Fitting a nanobody to a bacterial LprI domain

A tryptophan, the only one in the chain, lay among the helices at this binding site, with phenylalanines and a methionine nearby and charged residues around them. The target was a lysozyme inhibitor LprI N-terminal domain-containing protein from Pseudoalteromonas. All structures and effects described here were computed, with each design judged at its predicted interface, and none was measured.

Target sequence: MAVLKQISTQRVFAGGIKDAAHAEHIAKQAEVAENDYELIFDELEIQALRRALYSKESDYLFFDYMAAVTEFGETSSEAVAAKQAWLTQRNAIKATYTKPE

Starting nanobody: QVQLVETGGGLVQPGGSLRLSCAASGFPFSRLYAGWARQVPGKGLEWVSYITTSGNTYYQDSVKGRFTISRDNAKSTVYLQMNSLKPEDTAVYYCATVDVEDDDSGGEISWGQGTQVTVSS

Numbering runs sequentially along each chain, without an antibody scheme. At the start, the nanobody's CDR2 lay against target Phe62, Phe63 and Met66, while CDR3 reached that tryptophan, Trp86. Each candidate was made by mutating the parent, the best nanobody so far, and was compared with it.

The first candidate, Ser54Lys/Gly107Arg, was expected to reduce affinity. Ser54 had only grazed the target, while Gly107 in CDR3 made a backbone hydrogen bond to target Tyr65. Added positive charge may have suited the nearby basic residues poorly, but the model could not place this candidate reliably.

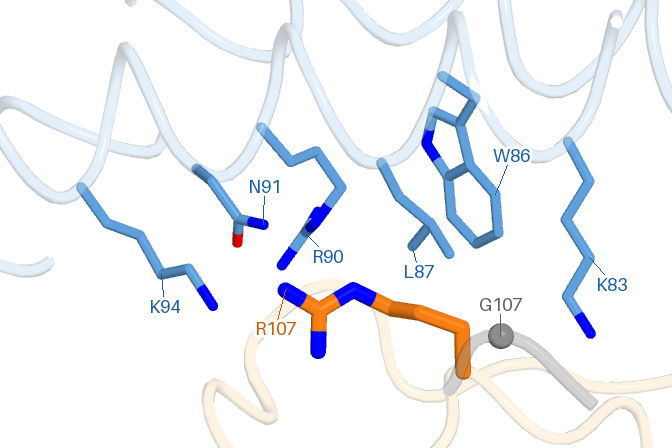
Gly107Arg is shown near target Lys83, Trp86 and Arg90, with old side chains gray, new ones orange and target residues blue. Throughout, dashed lines are the polar contacts of just the one model drawn; some don't hold up in repeat predictions, and the text doesn't count them.

Thr53Gln/Gly106Ala left predicted affinity about the same, so the parent stayed. Gln53 gained contact with target Arg51, while Ala106, like the glycine, only brushed target Lys83 and Leu87. Losses of packing elsewhere may have offset the gain.

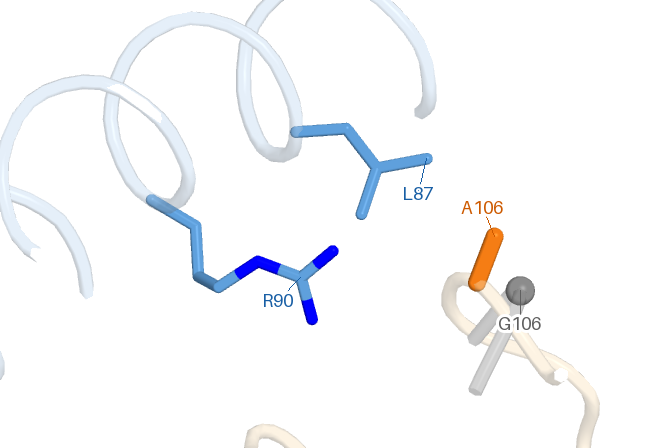
Gly106Ala is shown with target Leu87 and Arg90.

Asp102Gly/Gly106Asn was expected to enhance affinity greatly and became the parent. Both CDR3 positions went from glancing contact to backbone hydrogen bonds, Gly102 with target Lys94 and Asn106 with target Lys83. The backbone of Ser105 also engaged target Arg90. Moving the flexible glycine may have let the loop turn its carbonyls toward these basic side chains, though neither mutation was tested alone.

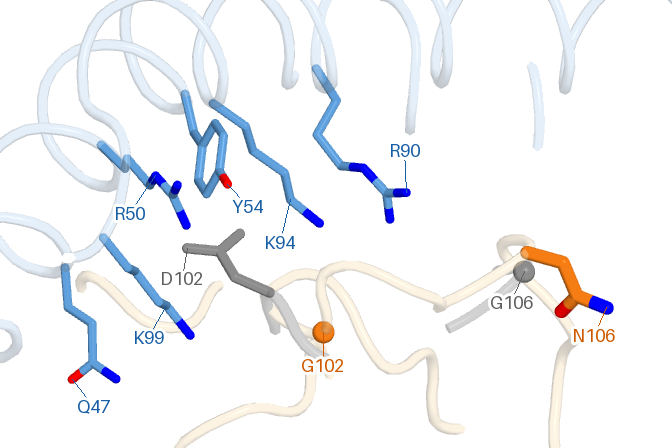
Asp102Gly/Gly106Asn is shown with target Arg50, Arg90 and Lys94.

With Ser54Asp/Val98Ile, predicted affinity fell steeply. Asp54 gained contact with target Arg51, but where Val98 had rested against target Phe62 and Trp86, isoleucine only skimmed the tryptophan. CDR3 also lost its hold on target Tyr65, suggesting a displaced loop.

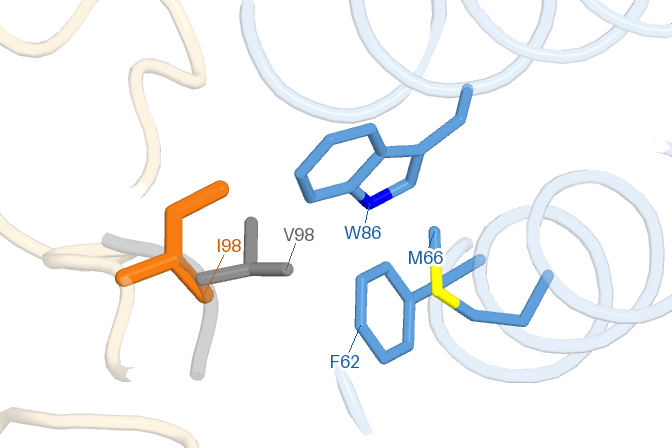
Val98Ile is shown with target Phe62, Met66 and Trp86.

Tyr50Arg/Thr52His was expected to reduce affinity sharply. Tyr50 in CDR2 had covered target Phe62, Phe63 and Met66, and arginine kept only the methionine. It added a hydrogen bond to target Thr70, and His52 settled against Phe63, but the nanobody's Tyr33 lost target Asp59. A charged group was probably a poor replacement for a ring on this greasy patch.

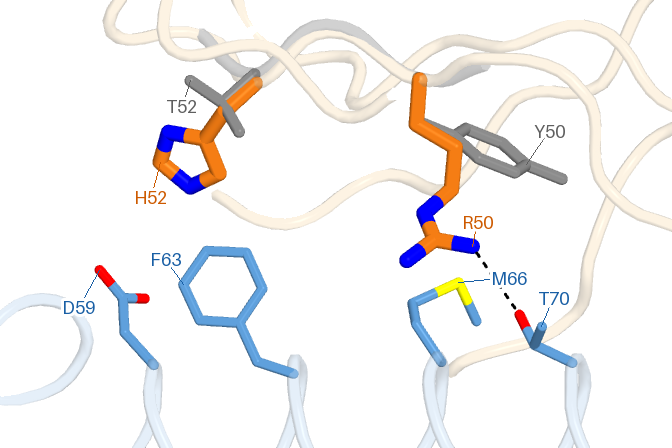
Tyr50Arg/Thr52His is shown near target Phe63, Met66 and Thr70, with the parent laid onto the new pose.

Tyr58Phe/Ile109Pro made little difference to predicted affinity and was set aside. Phe58 still met target Phe63 without the hydroxyl. Pro109 gave up isoleucine's contacts with target Tyr65, Met66, Val69 and Glu74, perhaps offset by new framework contacts with target Val69 and Thr70.

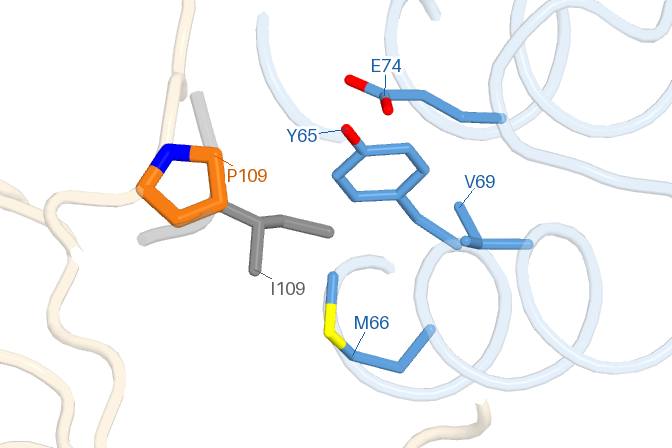
Ile109Pro is shown with target Tyr65, Met66, Val69 and Glu74.

For Tyr50Arg/Asp99Glu, the expectation was a large reduction in affinity. The pair replaced the ring on the hydrophobic patch and lengthened a CDR3 side chain that had only brushed target Arg90. No dependable pose emerged, leaving the new contacts unknown.

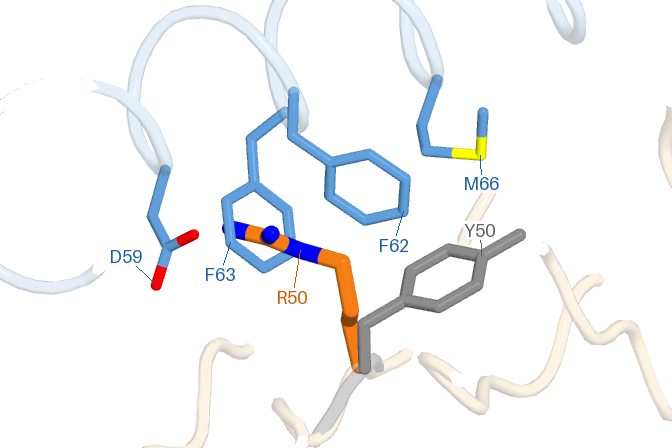
Tyr50Arg is shown near target Phe62, Phe63 and Met66, with the candidate laid onto the parent's pose.

Ser30Pro/Tyr50Pro was expected to reduce affinity. In CDR1, Pro30 lost serine's backbone hydrogen bond to target Arg51. Pro50 kept target Phe63 but was probably too compact to reach Phe62 and Met66 as well.

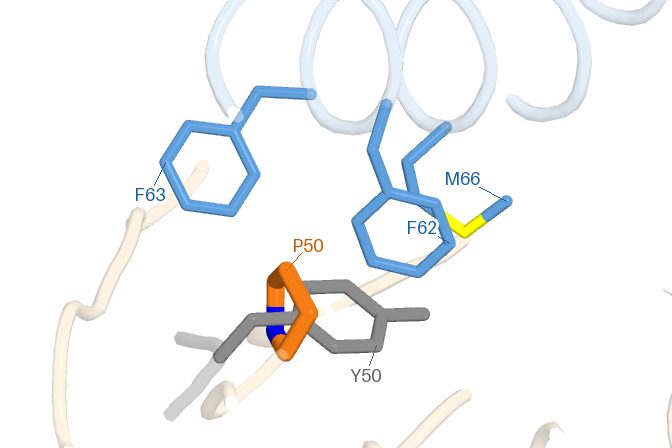
Tyr50Pro is shown with target Phe62, Phe63 and Met66.

Ser105Arg alone was expected to reduce affinity greatly. The backbone hydrogen bond to target Arg90 vanished, and Arg105 found no lasting partner. A long, positive side chain was plausibly both crowded and repelled there, and a new salt bridge from Asp103 to target Lys94 did not compensate.

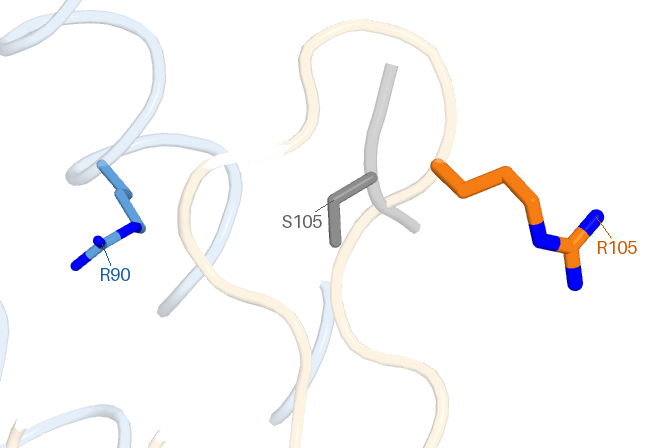
Ser105Arg is shown with target Arg90.

Tyr50His/Asn106Tyr lowered predicted affinity. The smaller, more polar His50 held both target phenylalanines but lost Met66, and Tyr106 gave up the backbone bond to target Lys83. The nanobody's Val100 also came away from target Trp86, so the cost may have been spread across both loops.

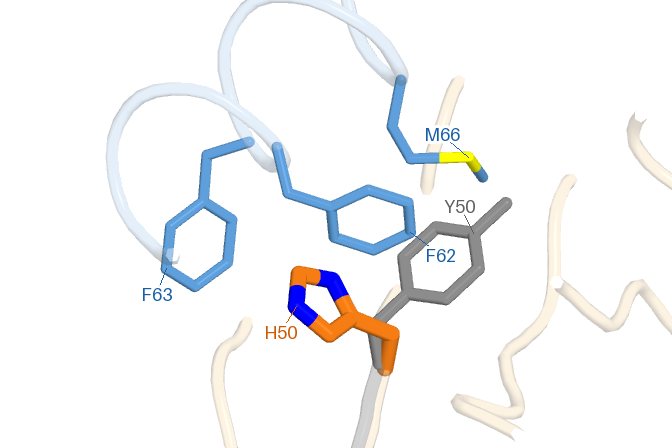
Tyr50His is shown with target Phe62, Phe63 and Met66.

Tyr33Trp/Tyr58Leu was expected to reduce affinity. In CDR1, Trp33 extended its packing to target Phe63 but lost the hydrogen bond tyrosine had made to target Asp59. Leu58 no longer reached Phe63, and neighboring Asn56 lost its bond to target Ser55. The larger ring apparently could not cover those losses.

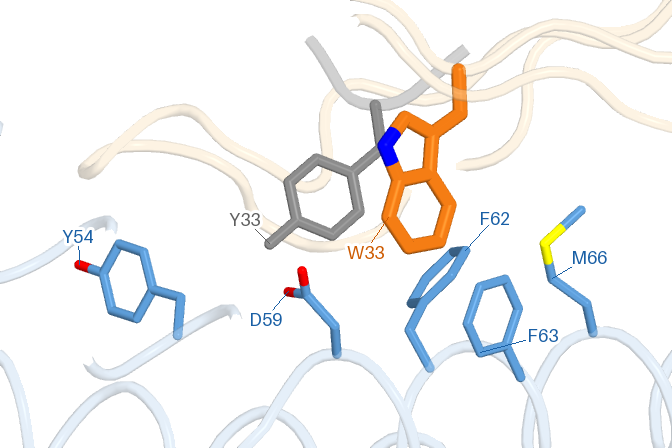
Tyr33Trp is shown with target Asp59, Phe62 and Phe63.

Predicted affinity declined with Gly102Asp/Ser105Glu. Asp102 kept the backbone bond to target Lys94 and added a salt bridge to target Arg90, but Glu105 lost serine's backbone bond to that arginine. Complementary charge seemed to matter less here than the fit of the loop.

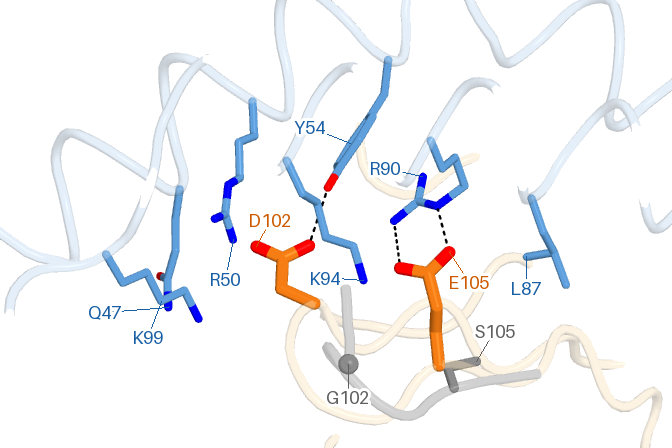
Gly102Asp/Ser105Glu is shown with target Arg90 and Lys94.

Tyr50Phe was expected to enhance affinity and was carried forward. The ring still covered target Phe62, Phe63 and Met66, and the gain came even though Asp103 lost a salt bridge to target Arg50. Removing the hydroxyl probably avoided burying a polar group with no partner.

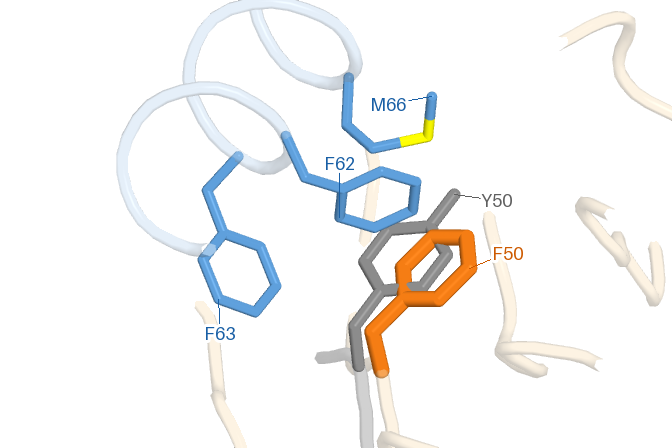
Tyr50Phe is shown with target Phe62, Phe63 and Met66.

Ser30Thr/Gly102Gln was expected to reduce affinity. Both positions kept their backbone bonds, to target Arg51 and Lys94 respectively, and CDR3 even gained contacts. The interface offered no clear explanation, though the loop may have preferred glycine's freedom.

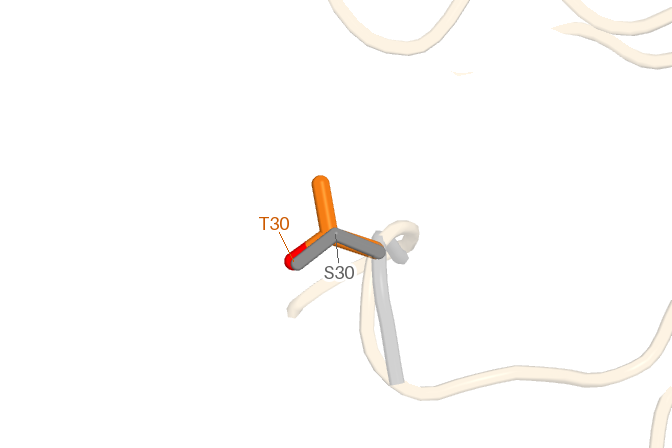
Ser30Thr is shown with no target residue close enough to be drawn.

Leu32Ala/Asp103Glu was expected to enhance affinity and took over as the parent. Position 32 in CDR1 had no regular target contact before or after. Asp103 had paired with target Lys99, whereas the longer glutamate lay against that lysine and formed a salt bridge with target Arg50. Val100 added a backbone bond to target Lys94. Extra reach is a plausible explanation, although Ala32 could have helped indirectly.

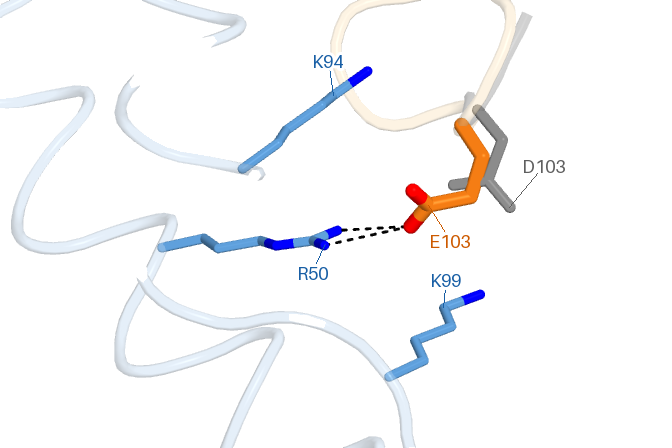
Asp103Glu is shown with target Arg50, Lys94 and Lys99.

Tyr58Arg/Val98Asn left expected affinity essentially unchanged and was not kept. Arg58 still lay against target Phe63, and Asn98 against target Phe62 and Trp86. Asparagine is close to valine in size, so bulk may have mattered more than polarity at 98.

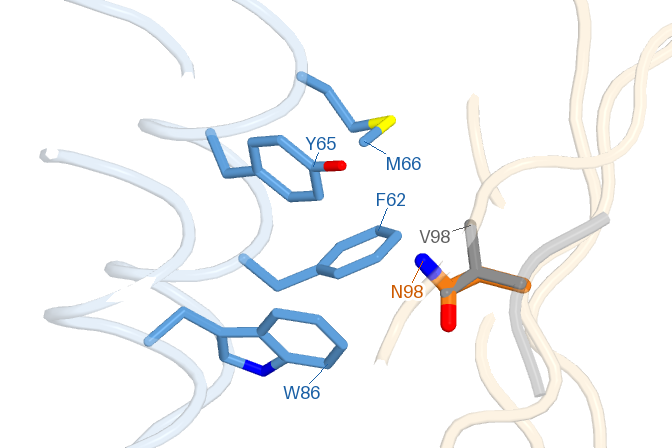
Val98Asn is shown with target Phe62, Met66 and Trp86.

On its own, Gly102Tyr was expected to reduce affinity. The backbone bond to target Lys94 survived and the ring gained nothing. The contacts did not explain the drop, but it fitted a preference for glycine at this point in the loop.

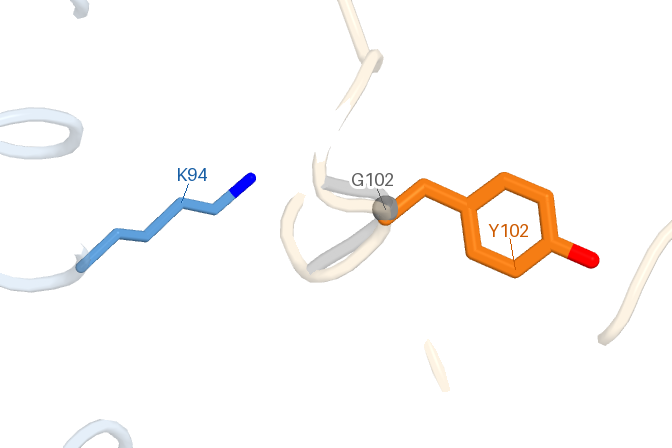
Gly102Tyr is shown with target Lys94.

Tyr58Ile/Asp99Ser brought a large fall in predicted affinity. Ile58 kept contact with target Phe63, while Ser99 lost aspartate's light touch on target Arg90. Farther along CDR3, Val100 lost its bond to target Lys94 and Glu103 its salt bridge to target Arg50, hinting that Asp99 had helped shape the loop.

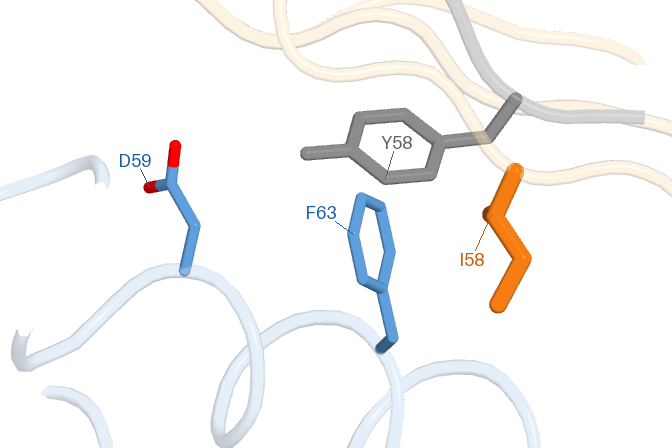
Tyr58Ile is shown with target Asp59 and Phe63.

Ser54Asn/Asp99Lys was expected to reduce affinity substantially. Asn54 turned glancing contacts into hydrogen bonds with target Ser55 and the backbone of target Arg51. Lys99 made no stable contact, however, and CDR3 lost bonds to target Arg50, Arg90 and Lys94. This again suggested a structural role for Asp99, although it was never mutated alone.

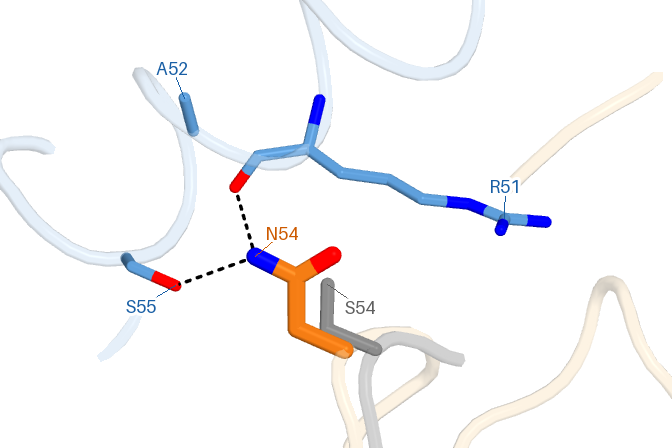
Ser54Asn is shown with target Arg51, Ala52 and Ser55.

The best design overall combined Leu32Ala/Tyr50Phe/Asp102Gly/Asp103Glu/Gly106Asn. It had a confidently modelled interface and was expected to bind far more strongly than the starting nanobody.

Final nanobody: QVQLVETGGGLVQPGGSLRLSCAASGFPFSRAYAGWARQVPGKGLEWVSFITTSGNTYYQDSVKGRFTISRDNAKSTVYLQMNSLKPEDTAVYYCATVDVEGEDSNGEISWGQGTQVTVSS

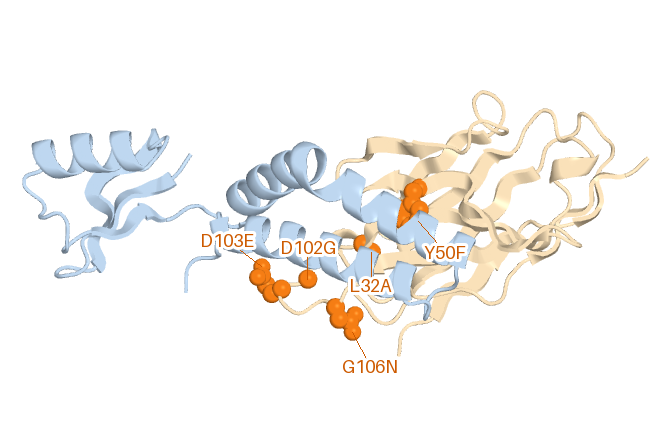
The final complex is shown with the target pale blue, the nanobody pale orange and the side chains that differ from the start as orange spheres.

For this target, the predictions favored a nonpolar ring, Phe50, over target Phe62, Phe63 and Met66, flanked by Tyr33 bonding to target Asp59 and by compact Val98 and Val100 against target Trp86. They also favored a CDR3 that offered its backbone to target Lys83, Arg90 and Lys94, with glycine at 102, serine at 105 and asparagine at 106. Glu101 and Glu103 supplied negative charge for target Arg51 and Arg50, and Asp99 appeared worth keeping despite its slight contact.

Position 109 tolerated proline, and 58 tolerated phenylalanine or arginine, though candidates with leucine or isoleucine there fared worse. The predictions argued against arginine, histidine or proline at 50, any of the side chains tried at 102, and long, charged residues at 105. New contacts at the edge of the site did not rescue candidates that loosened CDR3's hold on the target.